Target (CinA C-terminal domain-containing protein, unclassified Cellvibrio): MNSVEDIINFLNQHNLSVTTAESCTAGLVAAMMASVSGCGSALQCGYVVYTEEAKKSCLGVSLQTIQAFGLTSEEVAREMAIGALHKCSSQLIVAITGTAESDDCLNGIICFAYALRTQSGYRLLSETNSFSGSRNEVINAAAMHAILSLPTIYEKIQSFPEIKATTSEQALSEQALSGKEPLE

Starting binder (66-residue minibinder): MEEKEKALKEFAKEMVKYDLIFKDFWELAEEYFKKRGLPFGPKEIPIEVIERTYLIMKELRKKLNQ

The two are predicted to dock like this:
């Protein structure tokens, strides 16, 4: 699929609504989708969380994750996607964080995360890509990459394990049964 | 330090099957350590060790998906 129009048609044909969580692209993914007739069934919501504080307060990205991996990381993108997932009803979440321009090795490095909602939880896929060019060229390429990737991501993510909404409780329950709890 | 790092590695091995985001890994690690009477956090374990342990866990998780 080679155009935003094709992607909107794909989303509509599969009854997939999208919510975006954007940092460096600053709402450009949502804007590109909204420029196409018929987008109203495809685009549900867009979050622009440009600052570290906005990622934490709006989408619940943890301080520990930012400290451990930095803002340009798949780990932050994954938490942005899950934060948005919990705040909307969309089937697909697209999250983008990265460095459009810098003097260091992160220049042009953009991290993406995609979440697919399931009946009991979600599936999660993330990737990192490098883009060349000016700040604006990187931002536009990253936004277009995210949109044009959606059909391939949708098919690929189907084979990923489901992460159930109760996974944390299940893990804690199994941990409690390990026999490693202190005696009273 | 060695006791805490060993506990973190044991925890991470148990968590491979859950495909955790880092936020969940951290929160569950806190509970795991609490139950064992051990403190958890970057003051107790260098952040680089926590990062590396998580990334190894994620790499092992990716192999299970293959």
């Amino acid at each position: 699929m080679n155009s935003v129009e094709d992607i909107i048609n794909f989303l509509n044909q599969h009854n997939l609504s999208v919510t975006t969580a954007e940092s460096c692209t600053a709402g450009l993914v949502a804007a590109m989708m909204a420029s196409v007739s018929g987008c109203g069934s495809a685009l549900q919501c867009g979050y622009v969380v440009y600052t570290e504080e906005a990622k934490k307060s709006c989408l619940g990205v943890s301080l520990q994750t930012i400290q451990a991996f930095g803002l340009t990381s798949e780990e932050v993108a994954r938490e942005m996607a899950i934060g948005a997932l919990h705040k909307c009803s969309s089937q697909l979440i697209v999250a983008i964080t990265g460095t459009a321009e810098s003097d260091d090795c992160l220049n042009g490095i953009i991290c993406f995360a995609y979440a697919l909602r399931t009946q009991s939880g979600y599936r999660l896929l993330s990737e990192t890509n490098s883009f060349s060019g000016s700040r604006n060229e990187v931002i536009n390429a990253a936004a277009m990459h995210a949109i044009l990737s959606l059909p391939t991501i949708y098919e690929k993510i189907q084979s990923f394990p489901e992460i159930k909404a109760t996974t944390s409780e299940q893990a804690l329950s199994e941990q409690a049964l390990s026999g490693k709890e202190p005696l009273e | 330090m060695e006791e805490k790092e060993k506990a973190l590695k044991e925890f991470a091995k148990e968590m491979v099957k859950y495909d955790l985001i880092f936020k969940d890994f951290w929160e569950l690690a806190e509970e795991y350590f609490k139950k064992r009477g051990l403190p958890f956090g970057p003051k107790e374990i260098p952040i680089e060790v926590i990062e590396r342990t998580y990334l190894i866990m994620k790499e092992l998780r990716k192999k299970l998906n293959q």

The binder faced a largely helical surface of the target. One part centred on target residues Q64, T65, A68 and F69, with E75, R78, E79 and I82 nearby; a second ran along the target's helix from T167 to Q175. In the starting design, binder helices 2 and 3 and the loop before helix 2 supplied most contacts. Binder F22 and Y54 met target F69, K17 paired with the opposite charge of target E174, and K23 bonded to the target's G60 backbone. All structures, and all gains, losses and null results below, are computational estimates, not measurements. "The parent" is the best design so far, from which each variant was made.

### Variant 1: I to T at position 21

Binder I21, in the loop before helix 2, lay against target R78, E79 and I82. The mutation to threonine was predicted to be strongly deleterious, so the parent was kept. The model no longer placed the binder with confidence, leaving no new contacts to read. Threonine is smaller and more polar than isoleucine, which probably weakened the greasy contact with I82.

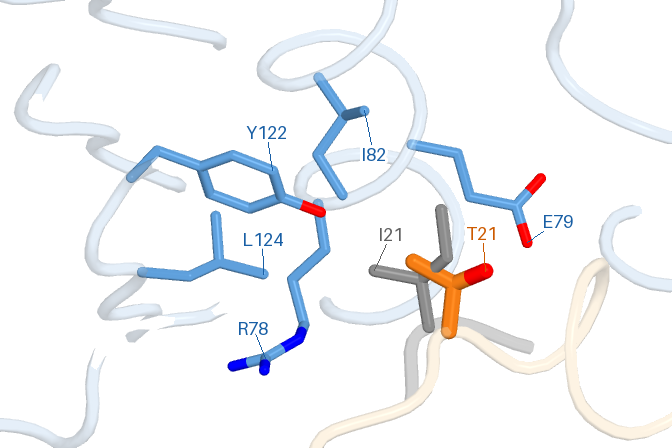
I to T at binder position 21, near target R78, E79, I82, Y122 and L124; old side chain gray, new one orange, target residues blue. Dashes in these pictures mark polar contacts in a single prediction; the text counts only contacts that most of the models share.

### Variant 2: F to I at position 22

Binder F22, at the start of helix 2, touched target Q64, T65, A68 and F69. With isoleucine there, computed binding went down by a large margin, and the parent stayed unchanged. No dependable placement of the binder emerged. Isoleucine is still nonpolar but is smaller and lacks the aromatic ring, so greasiness alone was apparently not enough.

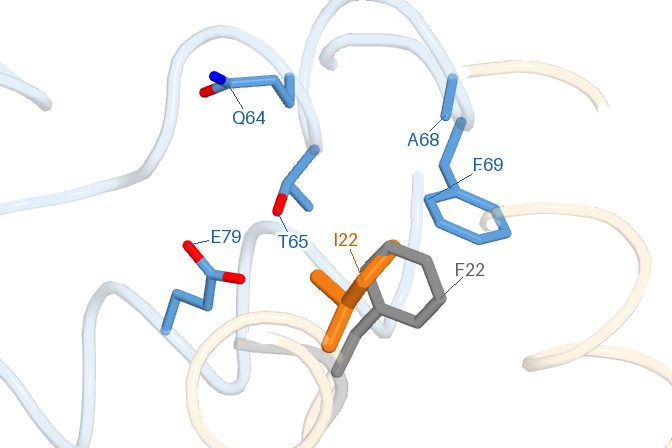
F to I at binder position 22, near target Q64, T65, A68, F69 and E79.

### Variant 3: Y to P at position 54

Binder Y54, in helix 3, rested on target F69 and E75. The proline variant was far inferior by the score and was set aside. Its binding pose could not be predicted reliably. Proline removes the aromatic ring and also tends to disrupt helices; this variant could not separate the two effects.

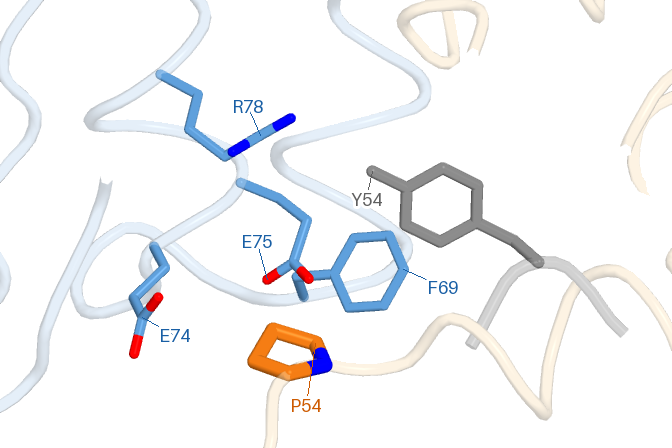
Y to P at binder position 54, laid onto the earlier design's pose, near target F69, E74, E75 and R78.

### Variant 4: L to K at position 55

Binder L55, the next residue along helix 3, also touched target F69. Its replacement by lysine was expected to enhance affinity, and this variant became the new parent. K55 kept the contact with F69. Elsewhere the model lost the salt bridge from binder D19 to target R78, and the contacts of I21 with E79 and Y54 with E75. The listed contacts therefore do not explain the gain; perhaps lysine's long chain could cover F69 while its charge remained in water.

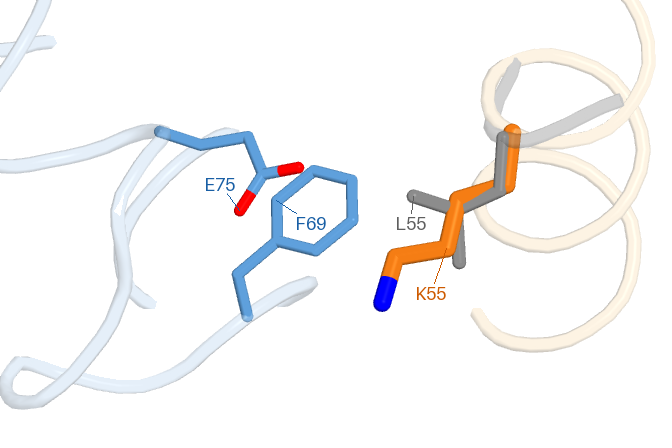
L to K at binder position 55, near target F69 and E75.

### Variant 5: E to F at position 14

Binder E14, in helix 1, made only a marginal contact with target Q175. Phenylalanine at this position was predicted to be highly deleterious, and K55 remained in an otherwise unaltered parent. The variant gave no trustworthy pose. So slight a contact cannot account for so large a loss, though swapping a charged side chain for a bulky, greasy one may have been poorly tolerated.

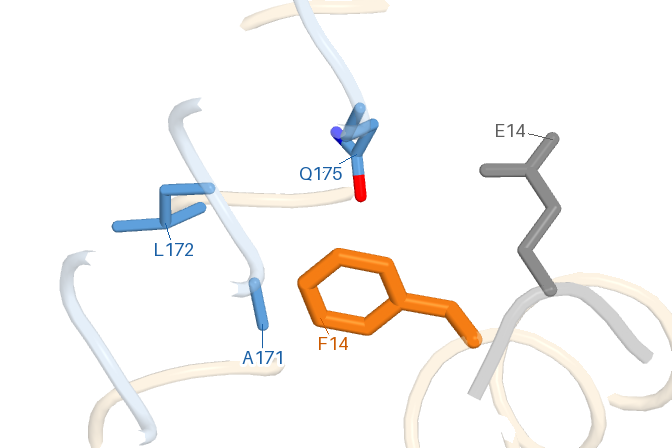
E to F at binder position 14, laid onto the earlier design's pose, near target A171, L172 and Q175.

### Variant 6: I to L at position 21

In the K55 parent, binder I21 touched only target I82. Changing it to leucine made the design superior by the score, so L21 joined K55 in the parent. L21 reached R78 and E79 as well as I82, while binder K23 lost its contact with target S62. Leucine is as greasy as isoleucine but differently branched, a shape that may have suited this pocket better.

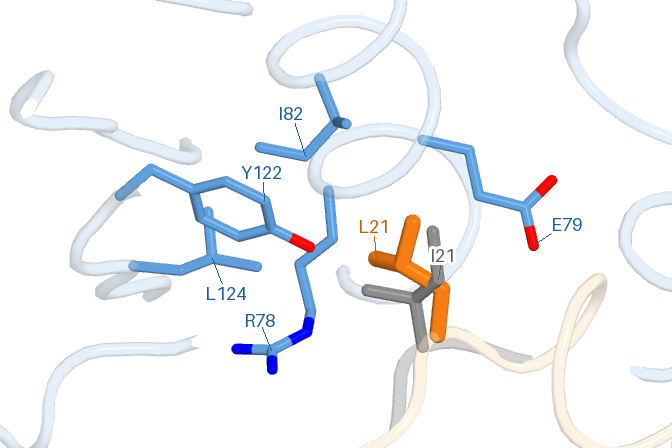
I to L at binder position 21, near target R78, E79, I82, Y122 and L124.

### Variant 7: E to F at position 14

The same mutation was tried again, now with L21 present. Binder E14 grazed target Q175 and S178. Computed binding again fell steeply, and the parent was retained. Once more the complex had no well-defined pose. The contacts still offered little explanation, but bulk and lost charge remained plausible causes in both backgrounds.

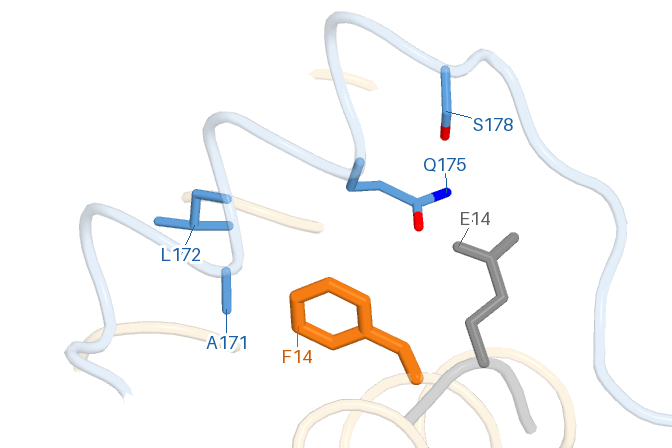
E to F at binder position 14, near target A171, L172, Q175 and S178.

### Variant 8: K to H at position 23

Binder K23, in helix 2, used its side chain to hydrogen-bond to the backbone of target G60. Its own backbone bonded to target E79, which it also touched. Histidine was expected to reduce affinity greatly, and K23 was kept. The prediction did not settle on a credible interface. Histidine is shorter and usually uncharged, so it was probably a poor substitute for lysine near acidic E79.

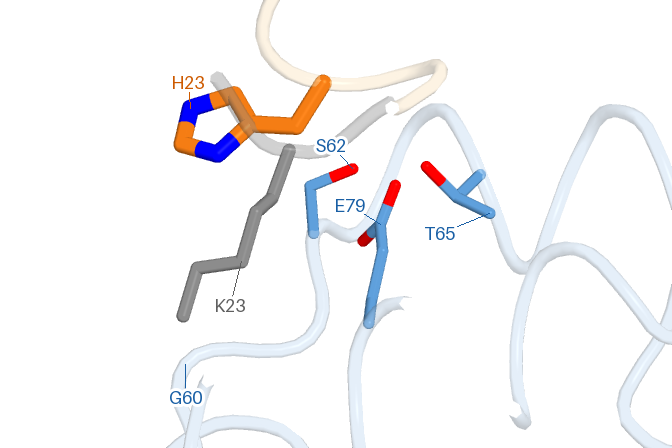
K to H at binder position 23, near target G60, S62, T65 and E79.

### Variant 9: D to K at position 24

Binder D24, also in helix 2, only brushed target S168. The lysine variant was much inferior by the score, leaving the parent as it was. No firm binding pose was obtained. The contact with S168 was too slight to explain this; the reversal of charge may have mattered, but the model does not show how.

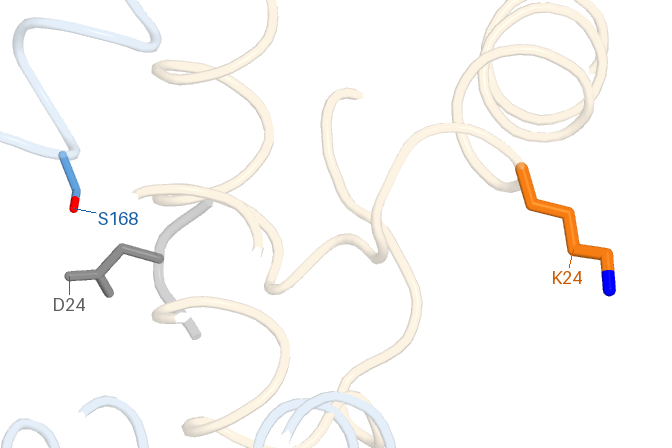
D to K at binder position 24, laid onto the earlier design's pose, near target S168.

### Variant 10: E to A at position 51

Binder E51, in helix 3, sat against target A68 and F69, two nonpolar residues. Its mutation to alanine was predicted to be strongly beneficial, and A51 was carried forward with K55 and L21. A51 touched F69 alone, while binder I47 gained a contact with target Q67. Removing a charge from a greasy patch is the likeliest reason for the improvement.

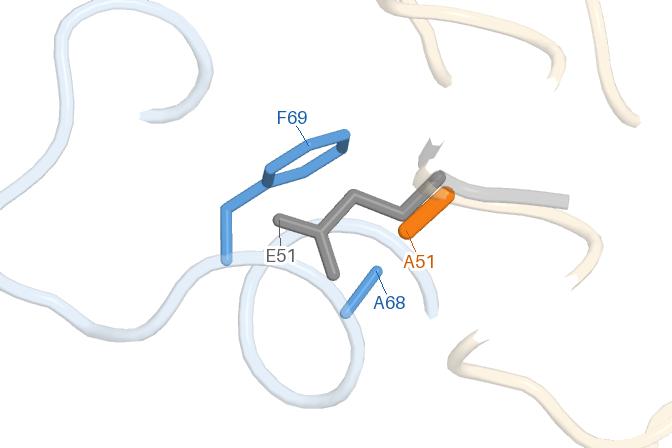
E to A at binder position 51, near target A68 and F69.

### Variant 11: L to T at position 21

Binder L21 now spanned target R78, E79 and I82. With threonine in its place, computed binding went down plainly, and L21 stayed in the parent. T21 merely grazed E79, although binder K23 regained contact with S62. The smaller, more polar side chain probably could not replace leucine's greasy cover, in keeping with the loss seen when isoleucine became threonine here.

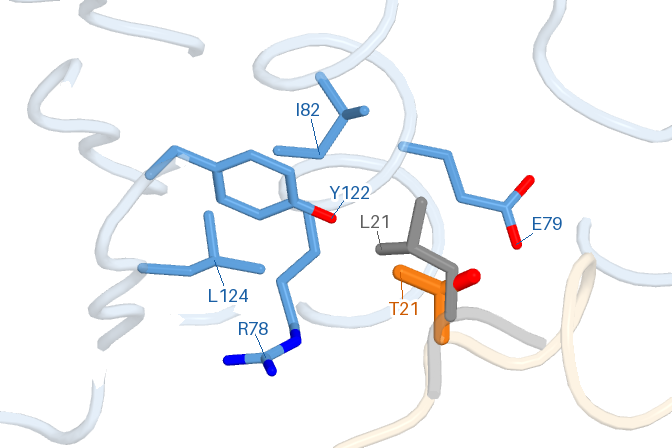
L to T at binder position 21, near target R78, E79, I82, Y122 and L124.

### Variant 12: K to D at position 23

Binder K23 still held the target's G60 backbone through its side chain and E79 through its own backbone. Aspartate was predicted to be deleterious, and the parent kept its lysine. The backbone bond to E79 survived, but the G60 bond disappeared. D23 also placed a negative charge close to negatively charged E79, a likely source of repulsion.

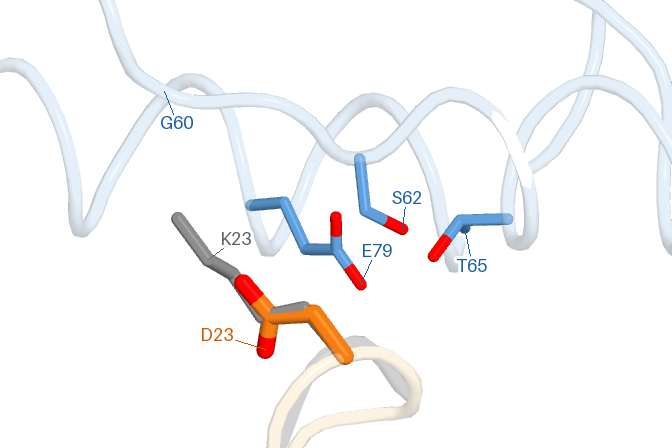
K to D at binder position 23, near target G60, S62, T65 and E79.

### Variant 13: Y to Q at position 54

In this parent, binder Y54 touched target F69 only. The glutamine variant had far lower predicted affinity, and Y54 was retained. Q54 scarcely met F69. Glutamine is polar and has no ring, so loss of the aromatic contact probably contributed here, as it may have with proline.

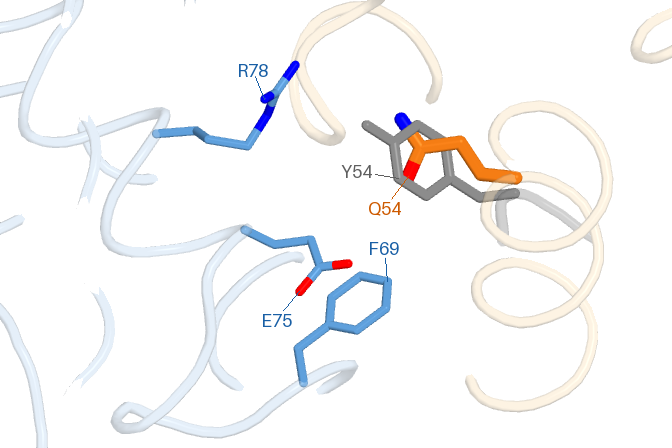
Y to Q at binder position 54, near target F69, E75 and R78.

### Variant 14: I to M at position 47

Binder I47, in helix 3, touched target Q67 and A68. Methionine was predicted to be essentially neutral, and the parent continued with I47. M47 met the same two residues. Both side chains are nonpolar and of similar size, which fits the absence of a clear effect.

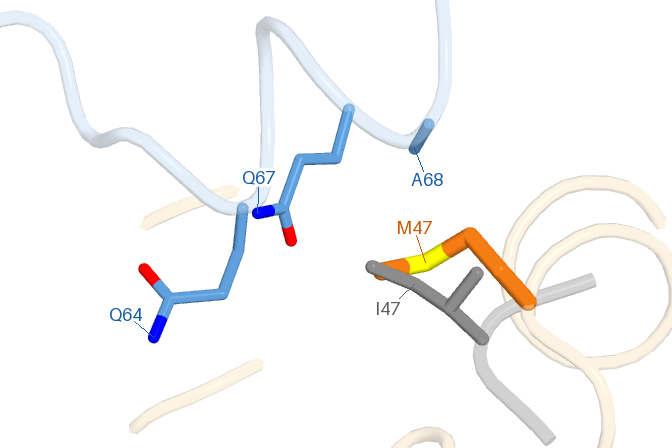
I to M at binder position 47, near target Q64, Q67 and A68.

### Variant 15: A to T at position 51

Binder A51 touched target F69. Its mutation to threonine was inferior by the score, and alanine stayed. T51 touched both A68 and F69, and binder N65 gained a contact with target P161, but I47 lost Q67. More contacts at position 51 thus did not bring stronger predicted binding; threonine's added bulk and polarity may have suited the greasy patch less well.

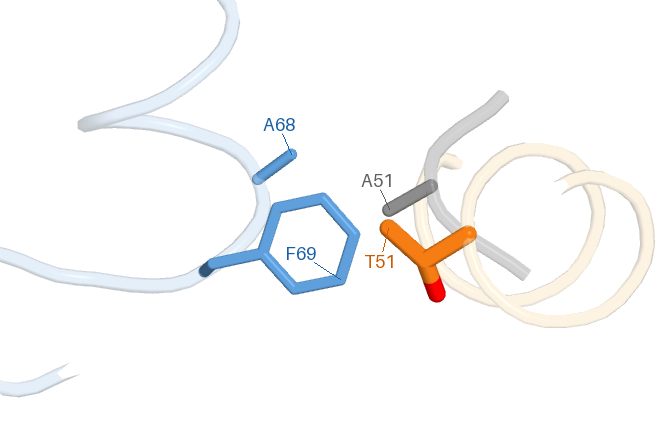
A to T at binder position 51, near target A68 and F69.

### Final design

The best design overall carried three mutations: L to K at position 55, I to L at position 21 and E to A at position 51. Its computed binding was far superior to that of the starting design, and its interface was predicted with confidence.

Final binder: MEEKEKALKEFAKEMVKYDLLFKDFWELAEEYFKKRGLPFGPKEIPIEVIARTYKIMKELRKKLNQ

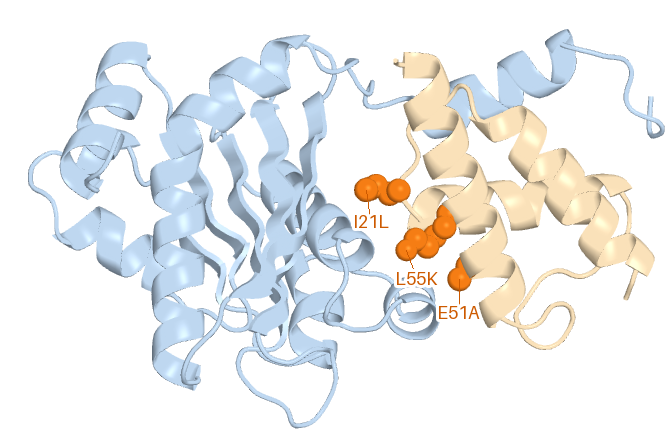
The whole final complex, with the target pale blue, the binder pale orange and the side chains that differ from the start shown as orange spheres.

### What this target favoured

The predictions favoured a binder that covered target F69 from several sides. Position 22 called for phenylalanine rather than isoleucine, and position 54 for tyrosine rather than glutamine or proline. Next to them, position 51 favoured small, nonpolar alanine over glutamate or threonine, and position 47 accepted either isoleucine or methionine. Lysine surpassed leucine at position 55, for reasons the contacts left open.

Near target R78, E79 and I82, position 21 needed a greasy side chain, with leucine ahead of isoleucine and threonine poor in both backgrounds. Position 23 favoured lysine, which could bond to the G60 backbone and suit acidic E79; histidine and aspartate both lost predicted affinity.

Along the target's T167 to Q175 helix, the final model kept a salt bridge from binder K17 to E174 and contacts from Y18, L28, E31 and Y32, but none of these positions was mutated, so their importance is untested. The predictions also advised against phenylalanine at position 14 and lysine at position 24, even though the original residues there hardly touched the target. A marginal contact was therefore no assurance that a position could be changed freely.